Designing a nanobody against a Lacrimispora cupin protein

The target was a cupin domain-containing protein from Lacrimispora sp.: MFNYNSASPSNLDNTCFRSQPLAPTDYGPNPFTIDISKAVINNNAFRTALWTGAHLQLTLMSIQVGDEIGLEMHPDDDQFLYIESGHGVVLMGTQEDYLYFQQPIFTNSAVFIPAGIWHNVINTGEIPLKLFSIYAPPHHPWGTIHQTKAVAEADANHY

The starting nanobody, numbered sequentially rather than by an antibody scheme, was: QVQLQESGGGLVQAGGSLRLSCAASGRISSIFGMGWYRQAPGKERELVATIFLGRSTNYADSVRGRFTIARDNAKNTVYLQMNSLNPEDTAVYYCNAKRPDLDRPGVDEYWGQGTQVTVSS

Here is the predicted structure of the unmutated complex.
Amino acid sequence: MFNYNSASPSNLDNTCFRSQPLAPTDYGPNPFTIDISKAVINNNAFRTALWTGAHLQLTLMSIQVGDEIGLEMHPDDDQFLYIESGHGVVLMGTQEDYLYFQQPIFTNSAVFIPAGIWHNVINTGEIPLKLFSIYAPPHHPWGTIHQTKAVAEADANHY
Amino acid sequence: QVQLQESGGGLVQAGGSLRLSCAASGRISSIFGMGWYRQAPGKERELVATIFLGRSTNYADSVRGRFTIARDNAKNTVYLQMNSLNPEDTAVYYCNAKRPDLDRPGVDEYWGQGTQVTVSS
Repeated sequence: MFNYNSASPSNLDNTCFRSQPLAPTDYGPNPFTIDISKAVINNNAFRTALWTGAHLQLTLMSIQVGDEIGLEMHPDDDQFLYIESGHGVVLMGTQEDYLYFQQPIFTNSAVFIPAGIWHNVINTGEIPLKLFSIYAPPHHPWGTIHQTKAVAEADANHY
Repeated sequence: QVQLQESGGGLVQAGGSLRLSCAASGRISSIFGMGWYRQAPGKERELVATIFLGRSTNYADSVRGRFTIARDNAKNTVYLQMNSLNPEDTAVYYCNAKRPDLDRPGVDEYWGQGTQVTVSS
């Protein structure tokens, strides 16, 4: 299902640009294109799956000021992050209590997280940290939307 | 500028415990990590523990399981609980705070004046 922010011949409501998606939708695995910069900026959910295919998944993320993605490790996925807006720090390490890699991240930063590496991302700035993430292979169920970090943590208990 | 005030050092017998504290003041809004390093006479300064915003932590192998770091965000203060102390833990303990450099890649670090911990056999 396409996002109604794309060209539509329908009524005036379909021509209004909103600061949030009209409905959370995952457009995978169909062929799809989008202005990713606008999609990331307009996302206000903690996590929104935008496109889930057989071999990769793209999610949009928005991390509140003073908050974080959360410490985690994916044994079977590489993960890529691209920072569209905001300032933060990425932490990585071989053990959950030994995060030896510590680097500031900001607009246009790319982050490469190998499978098996403990990692976290912290918003150290004064505005929401907005980014997209690619998992290879896919990590979250098709169509996942976590409005808040708390929802994401609750959902993780069901995996 | 960031100012760091340590307290809680002193003399303790082997097997004992101490709790260090470090309060941060000044330009603290973007500090993402706080903790302790230590330096024994004739040795290089080494990591003891760091706690990051969001509760992620680093520990040196030599203190893992014996020391615990915690943060009180309301007071901008971090605590190091040091249990099962031995004479090898004798050192000056320095508070450390980490801030991202906003103008270039890198991390700015700030240091306290240090507090002596002495563990007698």

All structures and mutation effects described here came from computation, and none was measured in an experiment.

The first mutant changed tyrosine 59 to glutamate in the binder's CDR2 loop, and it ranked worse than the starting design. Tyr59 had formed a backbone-to-backbone hydrogen bond with the target's Asp97, whereas the mutant could not be placed reliably on the target. Glutamate has the same backbone groups, so the trouble may have been its negative charge near the aspartate.

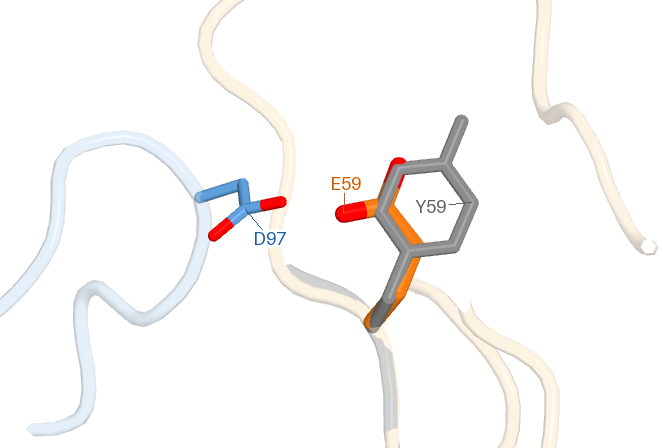
Tyrosine 59 to glutamate, overlaid on the earlier pose near Asp97, with the old side chain in gray, the new one in orange and target residues in blue. Throughout, dashed lines are the polar contacts of just the one model drawn; the text counts only contacts that most of the models share.

Changing glycine 54 to serine, also in CDR2, decreased predicted affinity. Gly54 had only grazed the target's Glu68, and with serine no dependable pose emerged. A glycine with little contact can still matter, because it fits tight spaces and allows backbone angles that other residues resist.

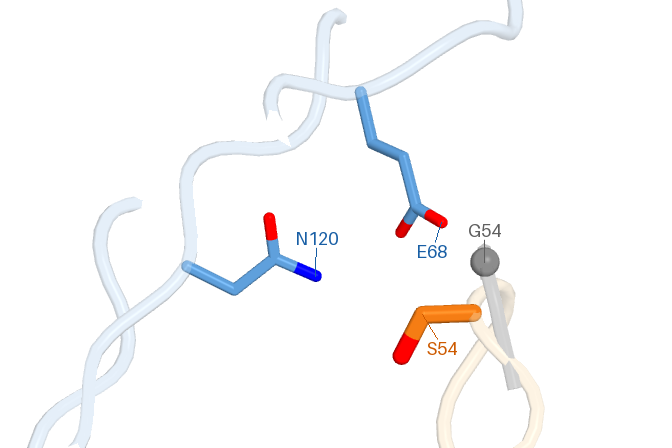
Glycine 54 to serine, with the target's Glu68 and Asn120.

Glycine 54 to alanine also ranked worse, again without a trustworthy pose. Alanine adds only a methyl group, which suggested that the problem beside the target's Glu68 was having a side chain at all, rather than serine's polarity.

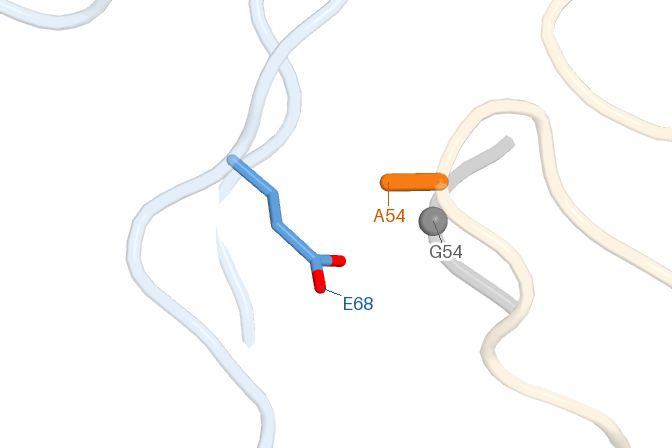
Glycine 54 to alanine, with the target's Glu68.

The next mutant combined serine 30 to asparagine and phenylalanine 32 to tryptophan in CDR1 with serine 56 to arginine in CDR2. Predicted binding was weaker. Ser30 had brushed the target's Thr124, Phe32 had rested on Val89 and Thr124, and Ser56 had hydrogen-bonded to Asn120. All three replacements were larger and may have crowded the interface, but the pose was uncertain and no single mutation could be blamed.

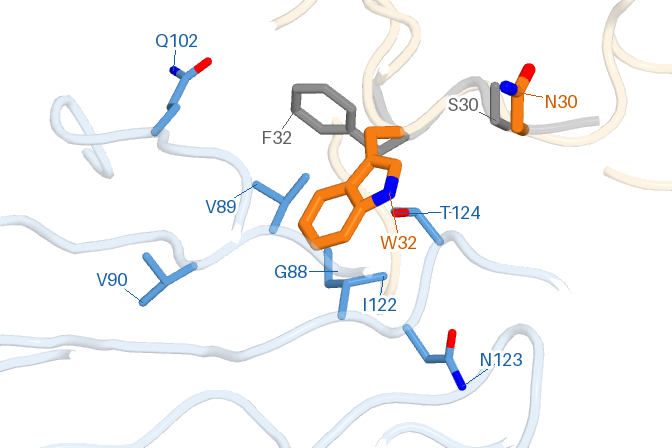
Phenylalanine 32 to tryptophan and serine 30 to asparagine, overlaid on the earlier pose near the target's Val89, Gln102, Ile122 and Thr124.

Phenylalanine 52 to leucine, in CDR2, was expected to hurt binding. The ring had lain against Leu91 and Gln102 on the target's strands, and the mutant had no reliable pose. Leucine is hydrophobic too, but it is smaller and lacks a flat face, so it probably covered this patch less well.

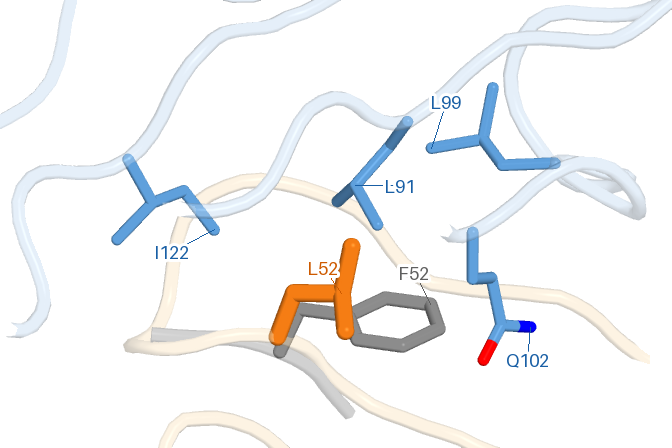
Phenylalanine 52 to leucine, with the target's Leu91, Leu99, Gln102 and Ile122.

With asparagine 58 to glutamine, in CDR2, predicted affinity increased, and this mutant became the parent sequence, the best design so far and the basis for further mutations. Asn58 had packed against the target's Tyr98 and Leu99 and hydrogen-bonded to the Leu99 backbone. Gln58, longer by one methylene, bonded instead to the backbone of Glu96 and lay against Asp97 and Leu99.

The binder also shifted on the target. Its Phe32 and Phe52 both reached Ile122, and its Leu53 met Gly66. In exchange, Phe52 left Gln102, and the target's Asp97 lost both its backbone bond to Tyr59 and its salt bridge to the framework residue Arg64. The added packing apparently outweighed those losses.

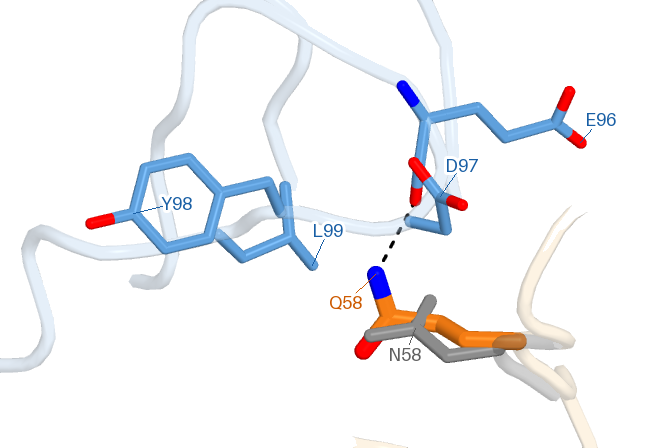
Asparagine 58 to glutamine, with the old binder overlaid on the new pose beside the target's Glu96, Asp97, Tyr98 and Leu99.

A mutant carrying serine 56 to tyrosine, tyrosine 59 to histidine and, in CDR3, valine 107 to tyrosine ranked far worse than the parent sequence. Ser56 had been hydrogen-bonding to the target's Glu68 and Asn120, Tyr59 had lightly touched Asp97, and Val107 had packed against Gln102. No credible pose remained. A bulky ring in the serine's small polar site was a plausible cause, though the other mutations could have contributed.

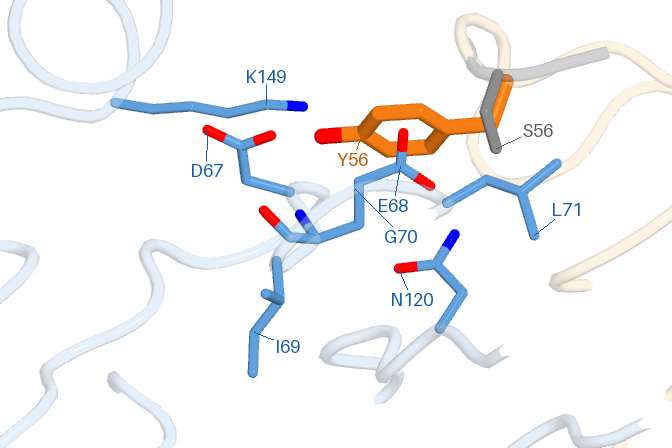
Serine 56 to tyrosine, overlaid on the earlier pose near the target's Glu68, Leu71, Asn120 and Lys149.

Leucine 53 to isoleucine, glycine 54 to isoleucine and arginine 104 to isoleucine together made predicted binding much weaker, and the complex could not be modelled with confidence. Leu53 had sat against the target's Gly66 and Ile122, and Gly54 had skimmed Gly66, Asp67, Glu68 and Lys149. The binder's Arg104, in CDR3, had no consistent contact. Since even alanine had been unfavorable at position 54, the branched side chain there was the leading suspect.

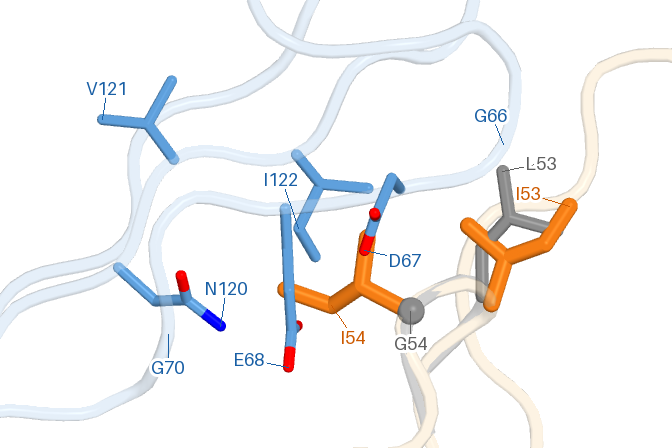
Glycine 54 to isoleucine and leucine 53 to isoleucine, overlaid on the earlier pose near the target's Gly66, Asp67, Glu68 and Ile122.

Phenylalanine 52 to tryptophan decreased predicted affinity. Phe52 had been nestled among the target's Leu91, Leu99 and Ile122, and the mutant gave no convincing pose. Such a hydrophobic patch would ordinarily suit tryptophan, so the contacts did not explain the result.

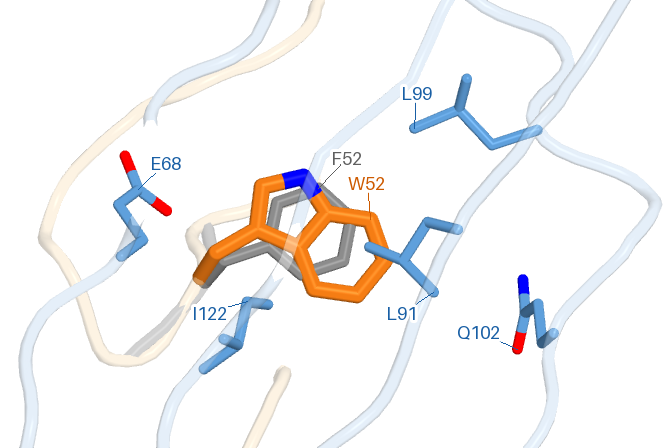
Phenylalanine 52 to tryptophan, with the target's Leu91, Leu99 and Ile122.

Phenylalanine 32 to tyrosine was expected to help binding, and it was carried forward. The ring kept its contacts with the target's Val89, Ile122 and Thr124, gave up Leu91, and gained both packing and a hydrogen bond with Gln102. Tyrosine probably suited this spot because its ring could cover the nonpolar surface while its hydroxyl reached a polar neighbor.

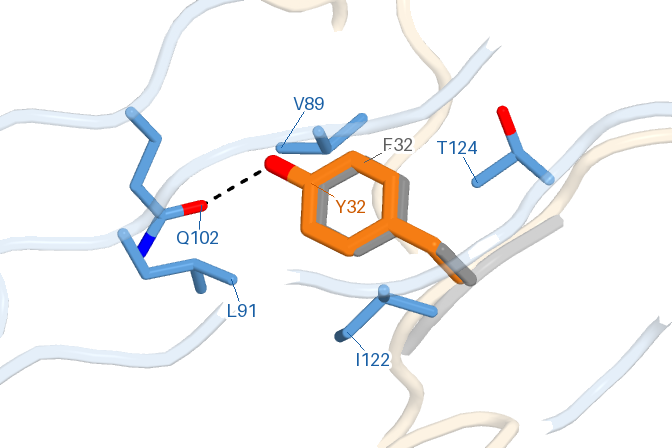
Phenylalanine 32 to tyrosine, with the target's Val89, Leu91, Gln102, Ile122 and Thr124.

Proline 105 to glutamate, in CDR3, ranked better and joined the parent sequence. Pro105 had made only glancing contact with the target's Gln103, and Glu105 just grazed Gln103 and Pro104. The binder's Gly106 even lost a backbone hydrogen bond to Gln103. These contacts did not account for the gain, although removing a proline may have let the loop settle differently.

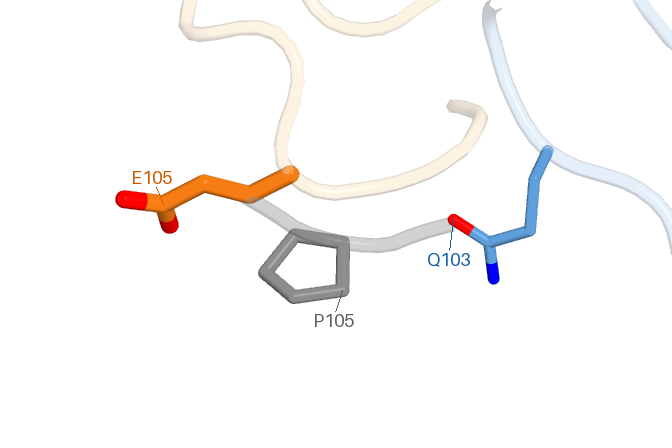
Proline 105 to glutamate, with the target's Gln103.

Combining serine 30 to lysine, leucine 53 to isoleucine and serine 56 to glycine left predicted affinity about the same, so the parent sequence was kept. Where Ser30 had brushed the target's Thr124, Lys30 hydrogen-bonded to the backbone of Gly125. Ile53 held on to Ile122 but lost Gly66. Gly56 gave up the serine's hydrogen bond to Glu68 and only skimmed Leu71, Glu96 and Leu99.

The pose shifted as well. The binder's Arg55 now packed against Leu71 and formed a salt bridge with Glu96, and its Asp61 moved away from the like charge of Asp97. However, Tyr32 lost its hydrogen bond to the target's Gln102, and Phe52 traded Ile122 for Gln102. Gains and losses seemed to cancel.

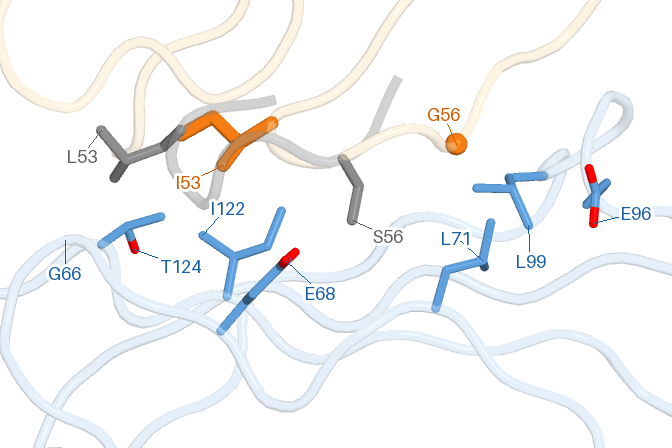
Leucine 53 to isoleucine and serine 56 to glycine, with the target's Gly66, Glu68, Leu71, Glu96, Leu99 and Ile122.

Phenylalanine 52 to tryptophan was tried again, now with Tyr32 and Glu105 in place. It ranked about level with the parent sequence and was not adopted. Trp52 occupied the same patch as phenylalanine, on the target's Leu91, Leu99 and Ile122, while the binder's Tyr32 picked up Leu91 and its Gln58 picked up Leu71. The contrast with the earlier attempt suggested that tolerance for the larger ring depended on the rest of the binder.

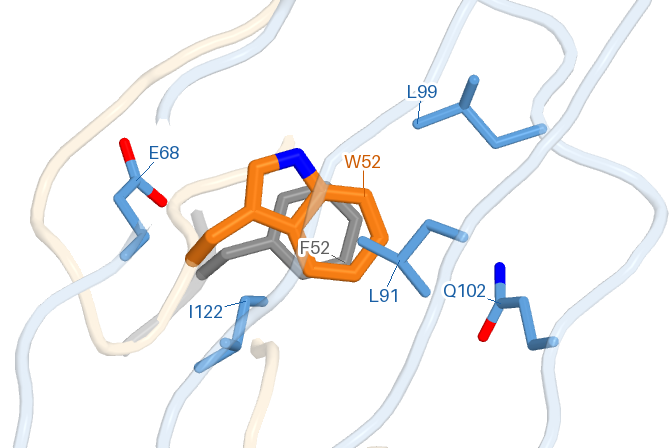
Phenylalanine 52 to tryptophan, with the target's Leu91, Leu99, Gln102 and Ile122.

When phenylalanine 52 to tryptophan was joined by arginine 55 to glycine and glycine 106 to isoleucine, predicted binding was stronger, and all three entered the parent sequence. Trp52 again lay on the target's Leu91, Leu99 and Ile122. Gly55, like the arginine before it, only grazed Glu68. Ile106 lightly touched Pro104, where glycine had brushed both Gln103 and Pro104.

The new packing arose elsewhere in CDR3: the binder's Pro100 and Val107 settled against the target's Pro104, and its Glu105 against Phe106. Tryptophan alone had been neutral, so the gain seemed to need at least one of the other mutations, perhaps through a better-seated CDR3. Their separate shares remained unknown.

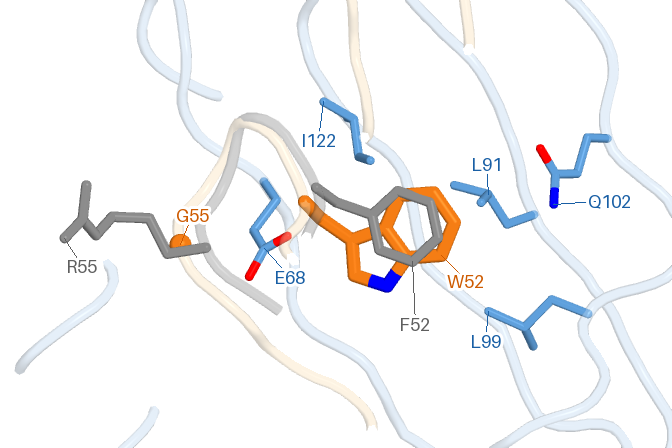
Phenylalanine 52 to tryptophan and arginine 55 to glycine, with the target's Glu68, Leu91, Leu99 and Ile122.

Proline 100 to valine, in CDR3, made no appreciable difference to predicted affinity and was not kept. Valine packed against the target's Val89 and Pro104 just as proline had, though the binder's Tyr32 lost touch with Ile122. Either compact, nonpolar side chain appeared adequate here.

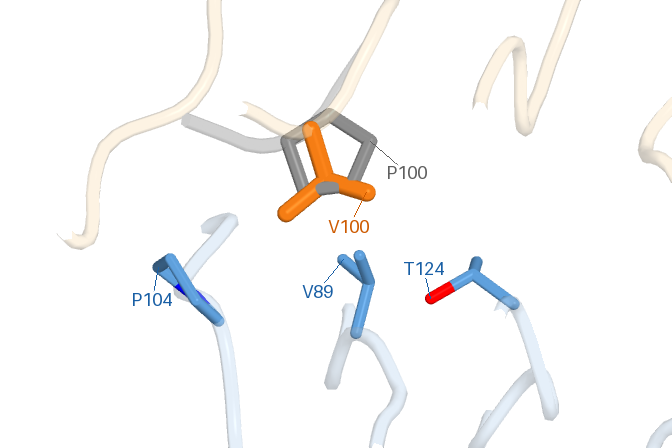
Proline 100 to valine, with the target's Val89, Pro104 and Thr124.

Glycine 55 to methionine ranked about the same as the parent sequence, which stayed unchanged. Both residues made only marginal contact with the target's Glu68. Unlike its neighbor at position 54, this position evidently had room for a long side chain, but methionine found nothing more to pack against.

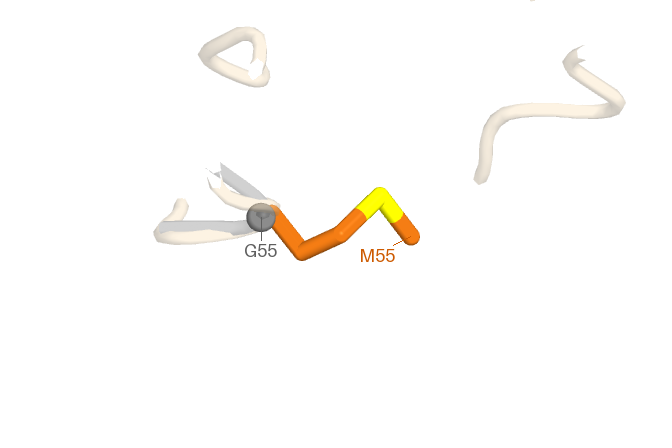
Glycine 55 to methionine, with no target residue near enough to be drawn.

Tyrosine 32 to arginine sharply decreased predicted affinity. Tyr32 had covered the target's Val89, Gln102, Ile122 and Thr124 and hydrogen-bonded to Gln102, and the mutant had no dependable pose. Arginine can donate hydrogen bonds, but it probably could not replace the ring's packing, and it would have brought a charge onto a largely nonpolar surface.

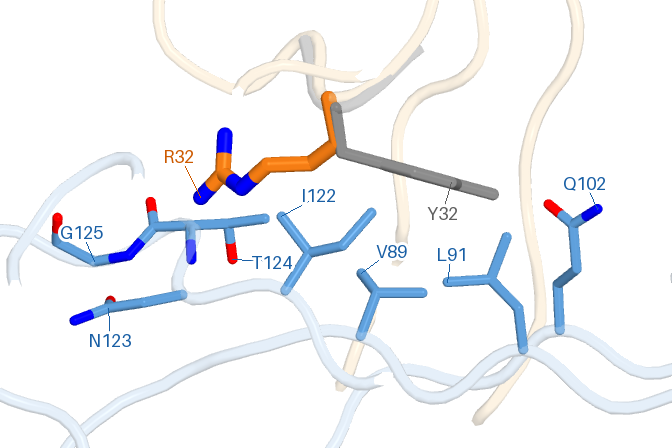
Tyrosine 32 to arginine, overlaid on the earlier pose near the target's Val89, Leu91, Gln102, Ile122 and Thr124.

The best design overall carried Tyr32, Trp52, Gly55, Gln58, Glu105 and Ile106. It ranked far better than the starting nanobody, and its interface was predicted with moderate confidence. Its sequence was: QVQLQESGGGLVQAGGSLRLSCAASGRISSIYGMGWYRQAPGKERELVATIWLGGSTQYADSVRGRFTIARDNAKNTVYLQMNSLNPEDTAVYYCNAKRPDLDREIVDEYWGQGTQVTVSS

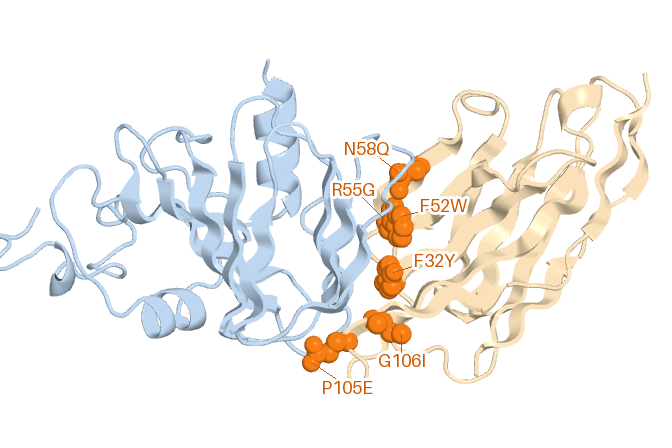
The whole final complex, with the target in pale blue, the binder in pale orange and the side chains that differ from the start as orange spheres.

The predictions favored a binder that covered the target's hydrophobic patch of Val89, Leu91, Leu99 and Ile122 with aromatic rings. Tyrosine did best at binder position 32, where it could also hydrogen-bond to Gln102. Position 52 favored phenylalanine or, in the later designs, tryptophan, with Leu53 beside it on the target's Gly66 and Ile122.

Around that patch, the predictions favored glutamine at binder position 58 to reach the target's Glu96 backbone, glycine at 54, and a small residue at 56, where serine bonded to Glu68. In CDR3, they favored glutamate over proline at 105 and accepted proline or valine at 100, while Val107 lay along the target's Gln102, Gln103 and Pro104. Position 55 was permissive.

The changes to avoid, according to the predictions, were arginine at binder position 32, leucine at 52, any added side chain at 54 and, at least in the starting design, glutamate at 59. Bulky residues at 56 also looked unfavorable, although they were only tried alongside other mutations.